# Mutating a minibinder against a Bacillus haynesii HTH protein

The target is an HTH domain-containing protein from Bacillus haynesii.

Target sequence: MKGALQMTLDQRCIVILKKVIHTSSYVSLDELMEEFEFSQRTVYYDVEKINHWLQNQQLEELNYVRSAGFYLSQNSRPQINNKLYSLTS

Starting binder: PSRAELERMLDTLRESFKAALDEVEAQGGEQEYEEAQQAAEQNGQPPPPTRAERIFLSFQATKRAIERQLQ

This is the structural model for those sequences.
Amino acid sequence: MKGALQMTLDQRCIVILKKVIHTSSYVSLDELMEEFEFSQRTVYYDVEKINHWLQNQQLEELNYVRSAGFYLSQNSRPQINNKLYSLTS
Amino acid sequence: PSRAELERMLDTLRESFKAALDEVEAQGGEQEYEEAQQAAEQNGQPPPPTRAERIFLSFQATKRAIERQLQ
């Protein structure tokens, strides 16, 4: 099964996205790798899955700044958090 | 290109991205990166991107270009 609109997130994606939402600054690649014990490959792949899900919801995708990491604007965080809450309920 | 073609291009791009990341993990190459990182540090320059980071950045740039055509 492939190519279809992704309407849910796997657990790895959920923990990454929650970390970014609840961190006021950037979340570095190293932080994600160390906290969750993910490889660099895993993080980049999961970030794309997250962005695909966000795009399908017409929400802001994760911003990436080399040397700083991943970030979501403060304005987008409540909307994204509500969507995540819907998935876990 | 049509919307359907652009969506297929995005799907193909995602598959290529995954395959490229898998190949980096299988091949290694950390010694050459560590040498380049040390050289950059000695010259007061930011470290070069890892192979995985280059793949991610290239993927993001291509994806954005395709997405602009979907707007």

All structures and outcomes here come from comparing computer-predicted interfaces, not from measurement.

## Mutant 1

What follows from serine in place of the binder's Glu25 and glutamine in place of its Glu53? Glu25 rests against target Arg41. Glu53 touches target Tyr44, hydrogen-bonds to Tyr64 and forms a salt bridge with Arg66.

Result: Predicted affinity falls. Ser25 hydrogen-bonds to Arg41, while neutral Gln53 keeps its neighbours but loses the salt bridge, a plausible cost.

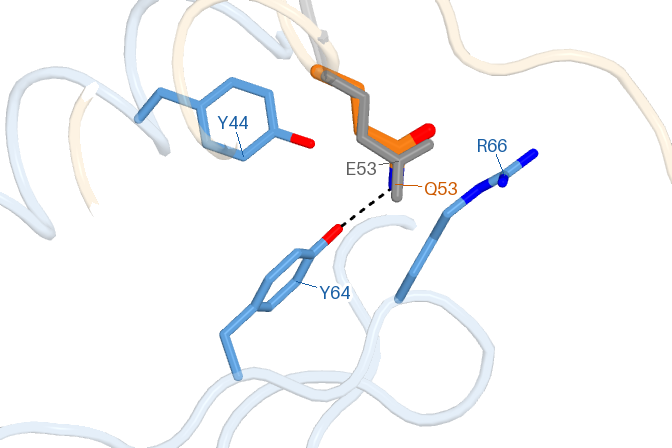
Glutamine (orange) in place of Glu53 (gray), with target Tyr44, Tyr64 and Arg66 (blue). Only one of the repeated predictions is pictured each time, with dashes for its possible hydrogen bonds; the discussion ignores those that don't recur across predictions.

## Mutant 2

What about glutamine in place of Leu21 and histidine in place of Glu53? Leu21 lies against target Arg41, Tyr44 and Tyr45; Glu53 pairs with target Arg66.

Result: Predicted affinity is far lower. The binder cannot be placed reliably, so contacts offer no explanation.

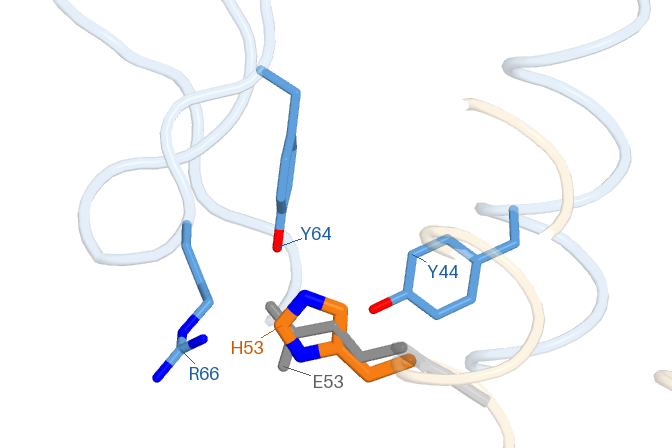
Histidine in place of Glu53, with target Tyr44, Tyr64 and Arg66.

## Mutant 3

How does the binder fare with arginine in place of Tyr33 and methionine in place of Ala52? Tyr33 has no lasting contact, and Ala52 touches target Gln40 and Tyr44.

Result: Predicted affinity rises, and this mutant becomes the parent sequence. Arg33 forms a salt bridge with target Asp30 and touches target Met33. The longer Met52 also reaches target Arg41. Either gain could contribute.

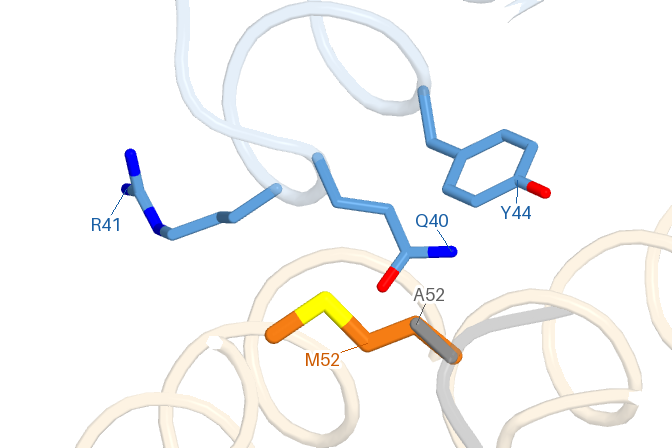
Methionine in place of Ala52, with target Gln40, Arg41 and Tyr44.

## Mutant 4

What happens with asparagine in place of Glu30 and isoleucine in place of Glu53? Glu30 grazes target Met33 and Gln40, while Glu53 bonds to target Tyr64 and Arg66.

Result: Computed binding goes down sharply. Asn30 hydrogen-bonds to Gln40, but binder Thr50 stops doing so. Ile53 merely leans on Arg66, and its missing polar bonds probably matter.

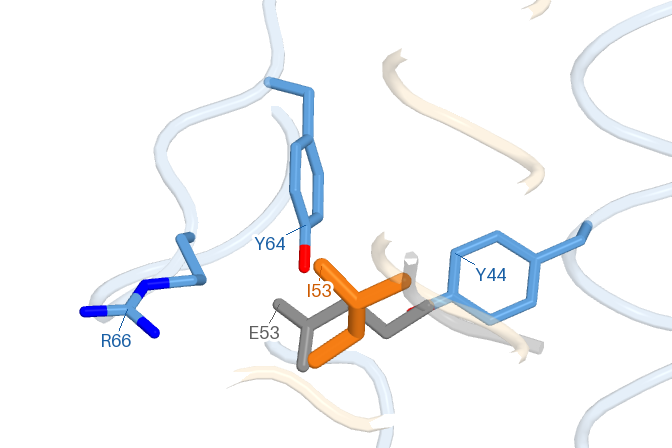
Isoleucine in place of Glu53, with target Tyr44, Tyr64 and Arg66.

## Mutant 5

What comes of phenylalanine in place of Leu21 and methionine in place of Leu57? In this parent sequence, Leu21 touches target Tyr44 and Tyr45, and Leu57 touches target Tyr64.

Result: The pair is predicted to be very harmful. Phe21 trades Tyr45 for target Arg41, and Met57 adds target Arg66. The rigid ring may fit poorly, though the contacts hardly explain so large a loss.

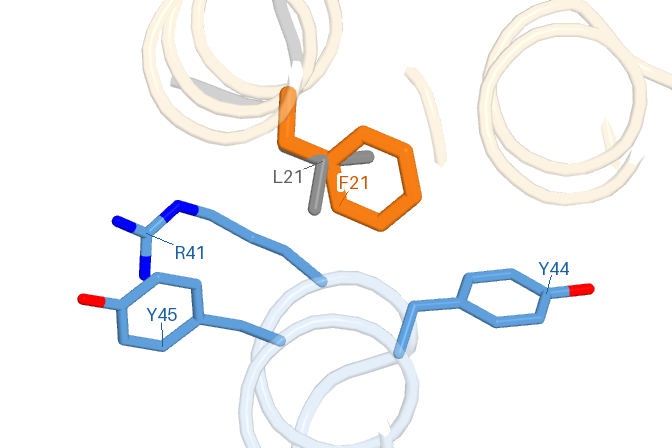
Phenylalanine in place of Leu21, with target Arg41, Tyr44 and Tyr45.

## Mutant 6

What is the effect of glycine in place of Gln37 and phenylalanine in place of Glu53? Gln37 brushes target Asp30; Glu53 links target Tyr64 and Arg66.

Result: Predicted affinity falls steeply. Phe53 sits against target Tyr44 and Arg66 without the salt bridge or hydrogen bond, a likely cause. Gly37 makes no stable contact and may also loosen its helix.

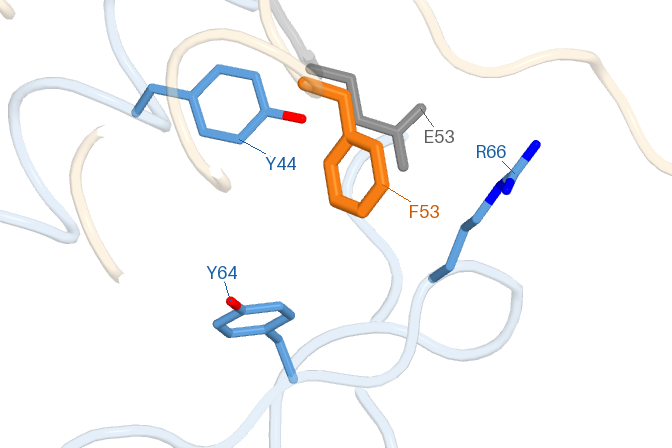
Phenylalanine in place of Glu53, with target Tyr44, Tyr64 and Arg66.

## Mutant 7

What about glutamate in place of Arg33 and isoleucine in place of Met52? Arg33 pairs with target Asp30, and Met52 covers target Gln40, Arg41 and Tyr44.

Result: The mutations are predicted to impair binding. Ile52 keeps the same neighbours, whereas Glu33 loses contact, plausibly repelled by Asp30.

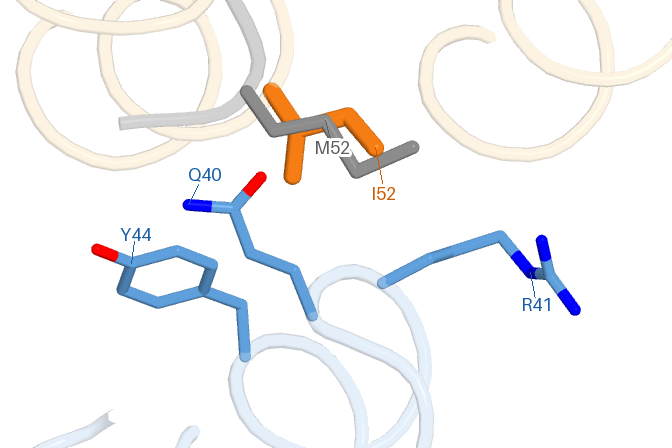
Isoleucine in place of Met52, with target Gln40, Arg41 and Tyr44.

## Mutant 8

What follows from phenylalanine in place of Lys63 and lysine in place of Glu67? Lys63 forms salt bridges with target Glu48 and Glu61, and Glu67 sits near the like-charged Glu61.

Result: Predicted affinity is about level, and the parent sequence stays. Phe63 rests on Glu48 while Lys67 takes over both bridges, suggesting that either position can supply the positive charge.

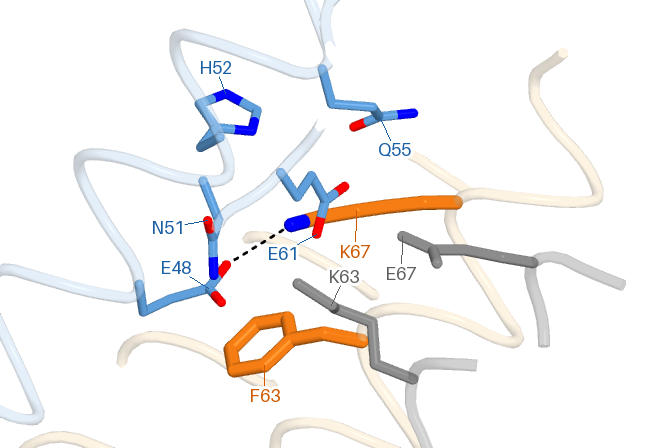
Phenylalanine in place of Lys63 and lysine in place of Glu67, with target Glu48, Asn51, His52, Gln55 and Glu61.

## Mutant 9

What does isoleucine do in place of both Glu25 and Glu30? Glu25 lies against target Arg41; Glu30 skims target Met33 and Gln40.

Result: Predicted affinity is much lower. Ile25 still touches Arg41, and Ile30 finds no steady partner. Removing negative charge near that arginine may be costly.

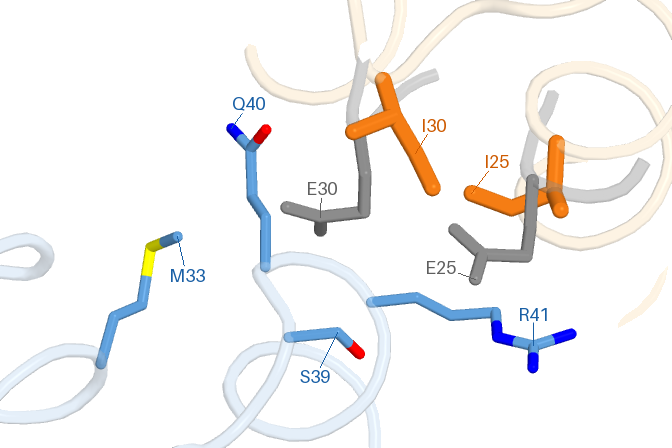
Isoleucine in place of Glu25 and Glu30, with target Met33, Ser39, Gln40 and Arg41.

## Mutant 10

What happens with phenylalanine in place of Lys18 and alanine in place of Met52? Lys18 touches target Tyr45 near the like-charged Arg41, which Met52 contacts.

Result: The pair is predicted to be harmless, but is not kept. Phe18 touches Tyr45 and target Glu48, while Ala52 loses Arg41. Either the effects cancel or methionine adds little.

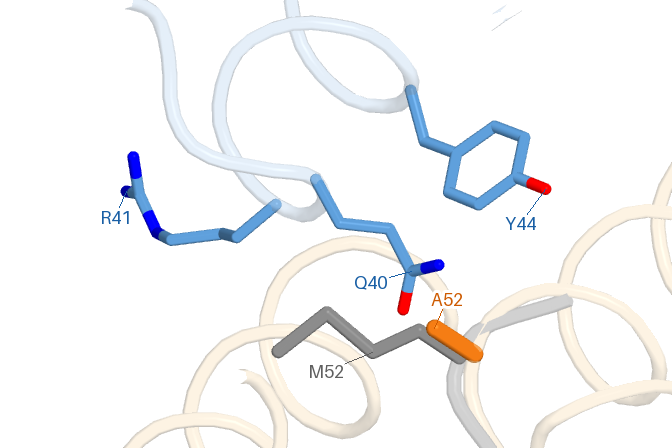
Alanine in place of Met52, with target Gln40, Arg41 and Tyr44.

## Mutant 11

What comes of phenylalanine in place of Leu21 and methionine in place of Asp22? Leu21 meets target Tyr44 and Tyr45, and Asp22 forms a salt bridge with target Arg41.

Result: Computed binding goes down a long way. Phe21 touches all three, Met22 only grazes Tyr45, and binder Glu25 takes up the bridge. A second large loss involving Phe21 hints that the ring is too bulky.

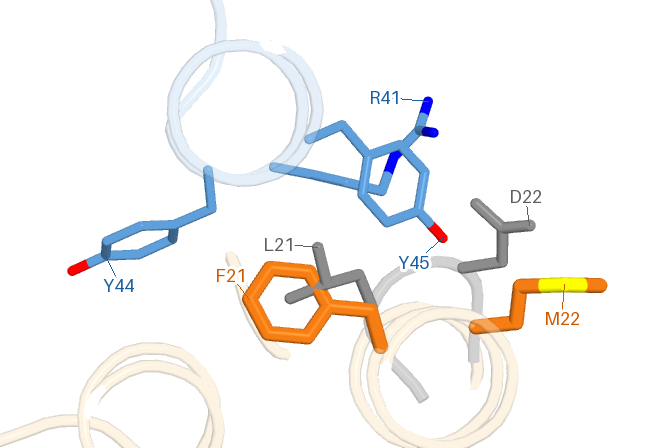
Phenylalanine in place of Leu21 and methionine in place of Asp22, with target Arg41, Tyr44 and Tyr45.

## Mutant 12

What about glutamate in place of Asp22 and serine in place of Thr50? Asp22 pairs with target Arg41, and Thr50, in a loop, hydrogen-bonds to target Gln40.

Result: The mutations are predicted to improve binding, and both enter the parent sequence. Ser50 keeps the hydrogen bond. Glu22 scarcely reaches Arg41, but binder Glu25 now bridges to it and hydrogen-bonds to target Ser39, a rearrangement that may explain the gain.

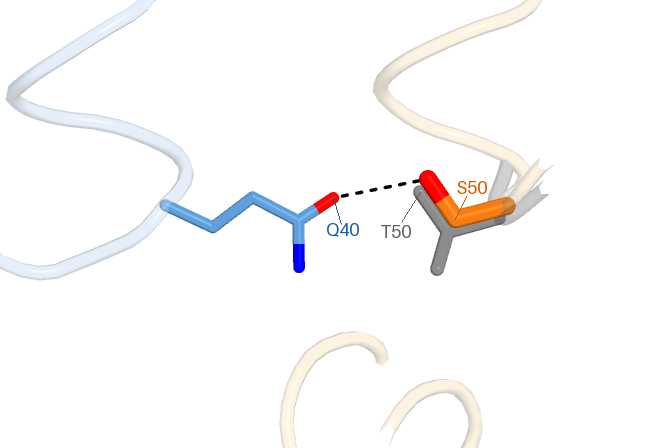
Serine in place of Thr50, with target Gln40.

## Mutant 13

How does the binder fare with glutamine in place of Arg33 and aspartate in place of Glu53? The old residues pair with target Asp30 and Arg66, respectively.

Result: Predicted affinity falls greatly. Both salt bridges vanish, and Asp53 hydrogen-bonds to target Gln40 and Tyr44. Aspartate keeps the charge but seems too short to reach target Tyr64 and Arg66.

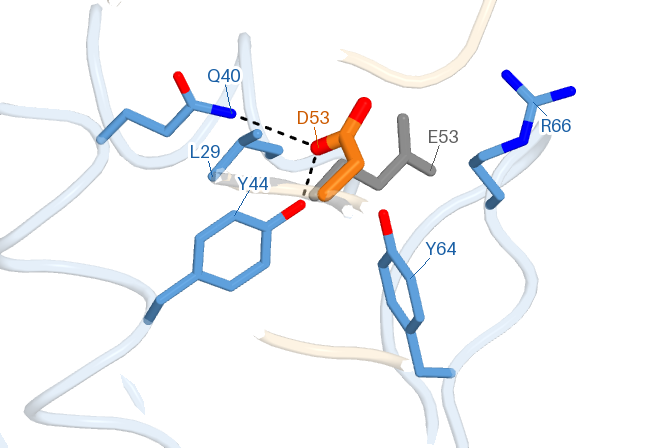
Aspartate in place of Glu53, with target Leu29, Gln40, Tyr44, Tyr64 and Arg66.

## Mutant 14

What is the effect of asparagine in place of Glu30 and leucine in place of Phe56? Glu30 now touches target Ser39 and hydrogen-bonds to the backbone of Gln40. Phe56 nestles among target Tyr44, Val47, Tyr64 and Phe70.

Result: Predicted affinity is lower. Asn30 loses the hydrogen bond, and Leu56 reaches only the tyrosines, probably underfilling this hydrophobic patch.

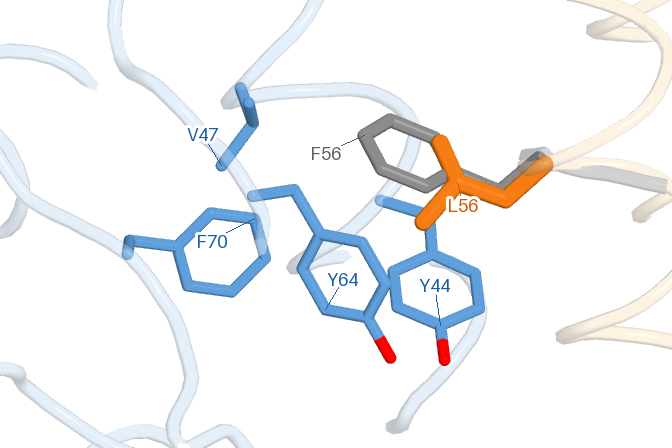
Leucine in place of Phe56, with target Tyr44, Val47, Tyr64 and Phe70.

## Mutant 15

What follows from valine in place of Asp11 and histidine in place of Lys63? Asp11 pairs with target Lys2, and Lys63 with target Glu48 and Glu61.

Result: Computed binding hardly moves, and the parent sequence stays. All three salt bridges disappear, so they appear to contribute little.

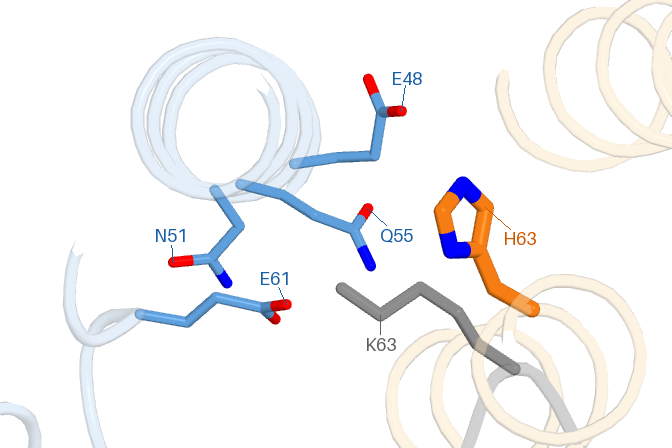
Histidine in place of Lys63, with target Glu48, Asn51, Gln55 and Glu61.

## Mutant 16

What happens with tyrosine in place of Lys18 and glutamine in place of Arg33? Lys18 rests on target Tyr45; Arg33 pairs with target Asp30.

Result: The pair is predicted to be harmful. Tyr18 keeps Tyr45 and adds target Glu48, but Gln33 loses contact. Since mutant 10 tolerates a ring at position 18, the lost bridge is the likelier cause.

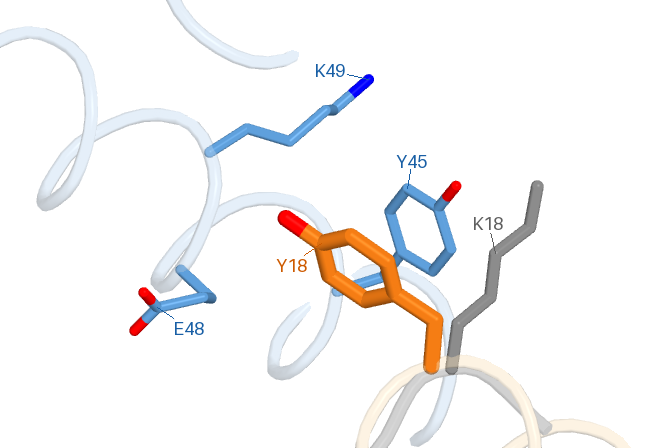
Tyrosine in place of Lys18, with target Tyr45, Glu48 and Lys49.

## Mutant 17

What comes of arginine in place of Glu30 and leucine in place of Arg33? These second-helix residues hold target Ser39 and Gln40, and target Asp30, respectively.

Result: The mutations are predicted to impair binding severely. Neither new side chain keeps hold of the target, suggesting that this helix needs its polar anchors.

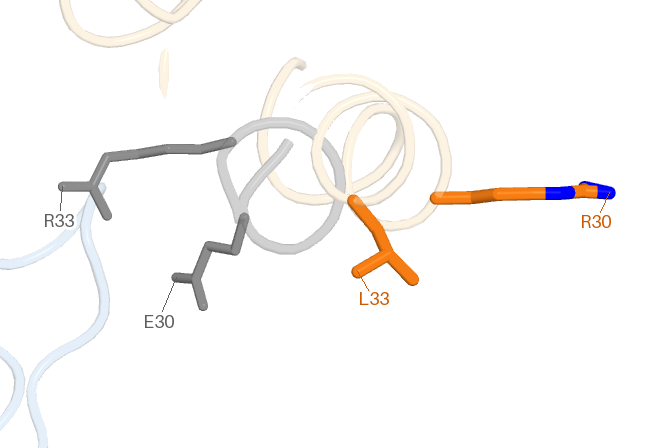
Arginine in place of Glu30 and leucine in place of Arg33, with the old binder overlaid on the new pose and no target residue near enough to draw.

## The best design and what the target wants

Mutant 12 is the best overall, with far higher predicted affinity than the start. It carries Glu22, Arg33, Ser50 and Met52.

Final binder: PSRAELERMLDTLRESFKAALEEVEAQGGEQEREEAQQAAEQNGQPPPPSRMERIFLSFQATKRAIERQLQ

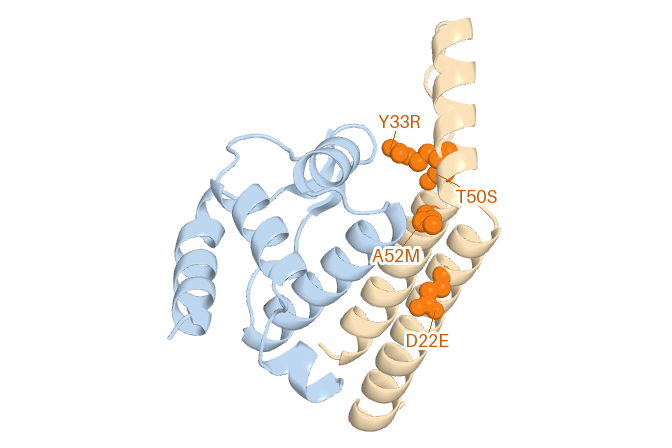
The final complex, with the target pale blue, the binder pale orange and the mutated side chains as orange spheres.

Because the mutations come in pairs, each residue's role is inferred. The predictions most consistently favor glutamate at binder position 53, with the charge and length to engage target Tyr64 and Arg66. Around target Tyr44, they favor leucine at binder position 21 and a large aromatic side chain at 56.

They also favor polar anchors: binder Arg33 against target Asp30, and binder Glu25 and Glu30 along target Ser39 to Arg41, together with binder Glu22 and Ser50. Binder positions 11, 18, 52, 63 and 67 look more forgiving. The changes to avoid, by these predictions, are replacing Glu53, putting phenylalanine at 21, shrinking Phe56 and stripping the charges from positions 25, 30 and 33.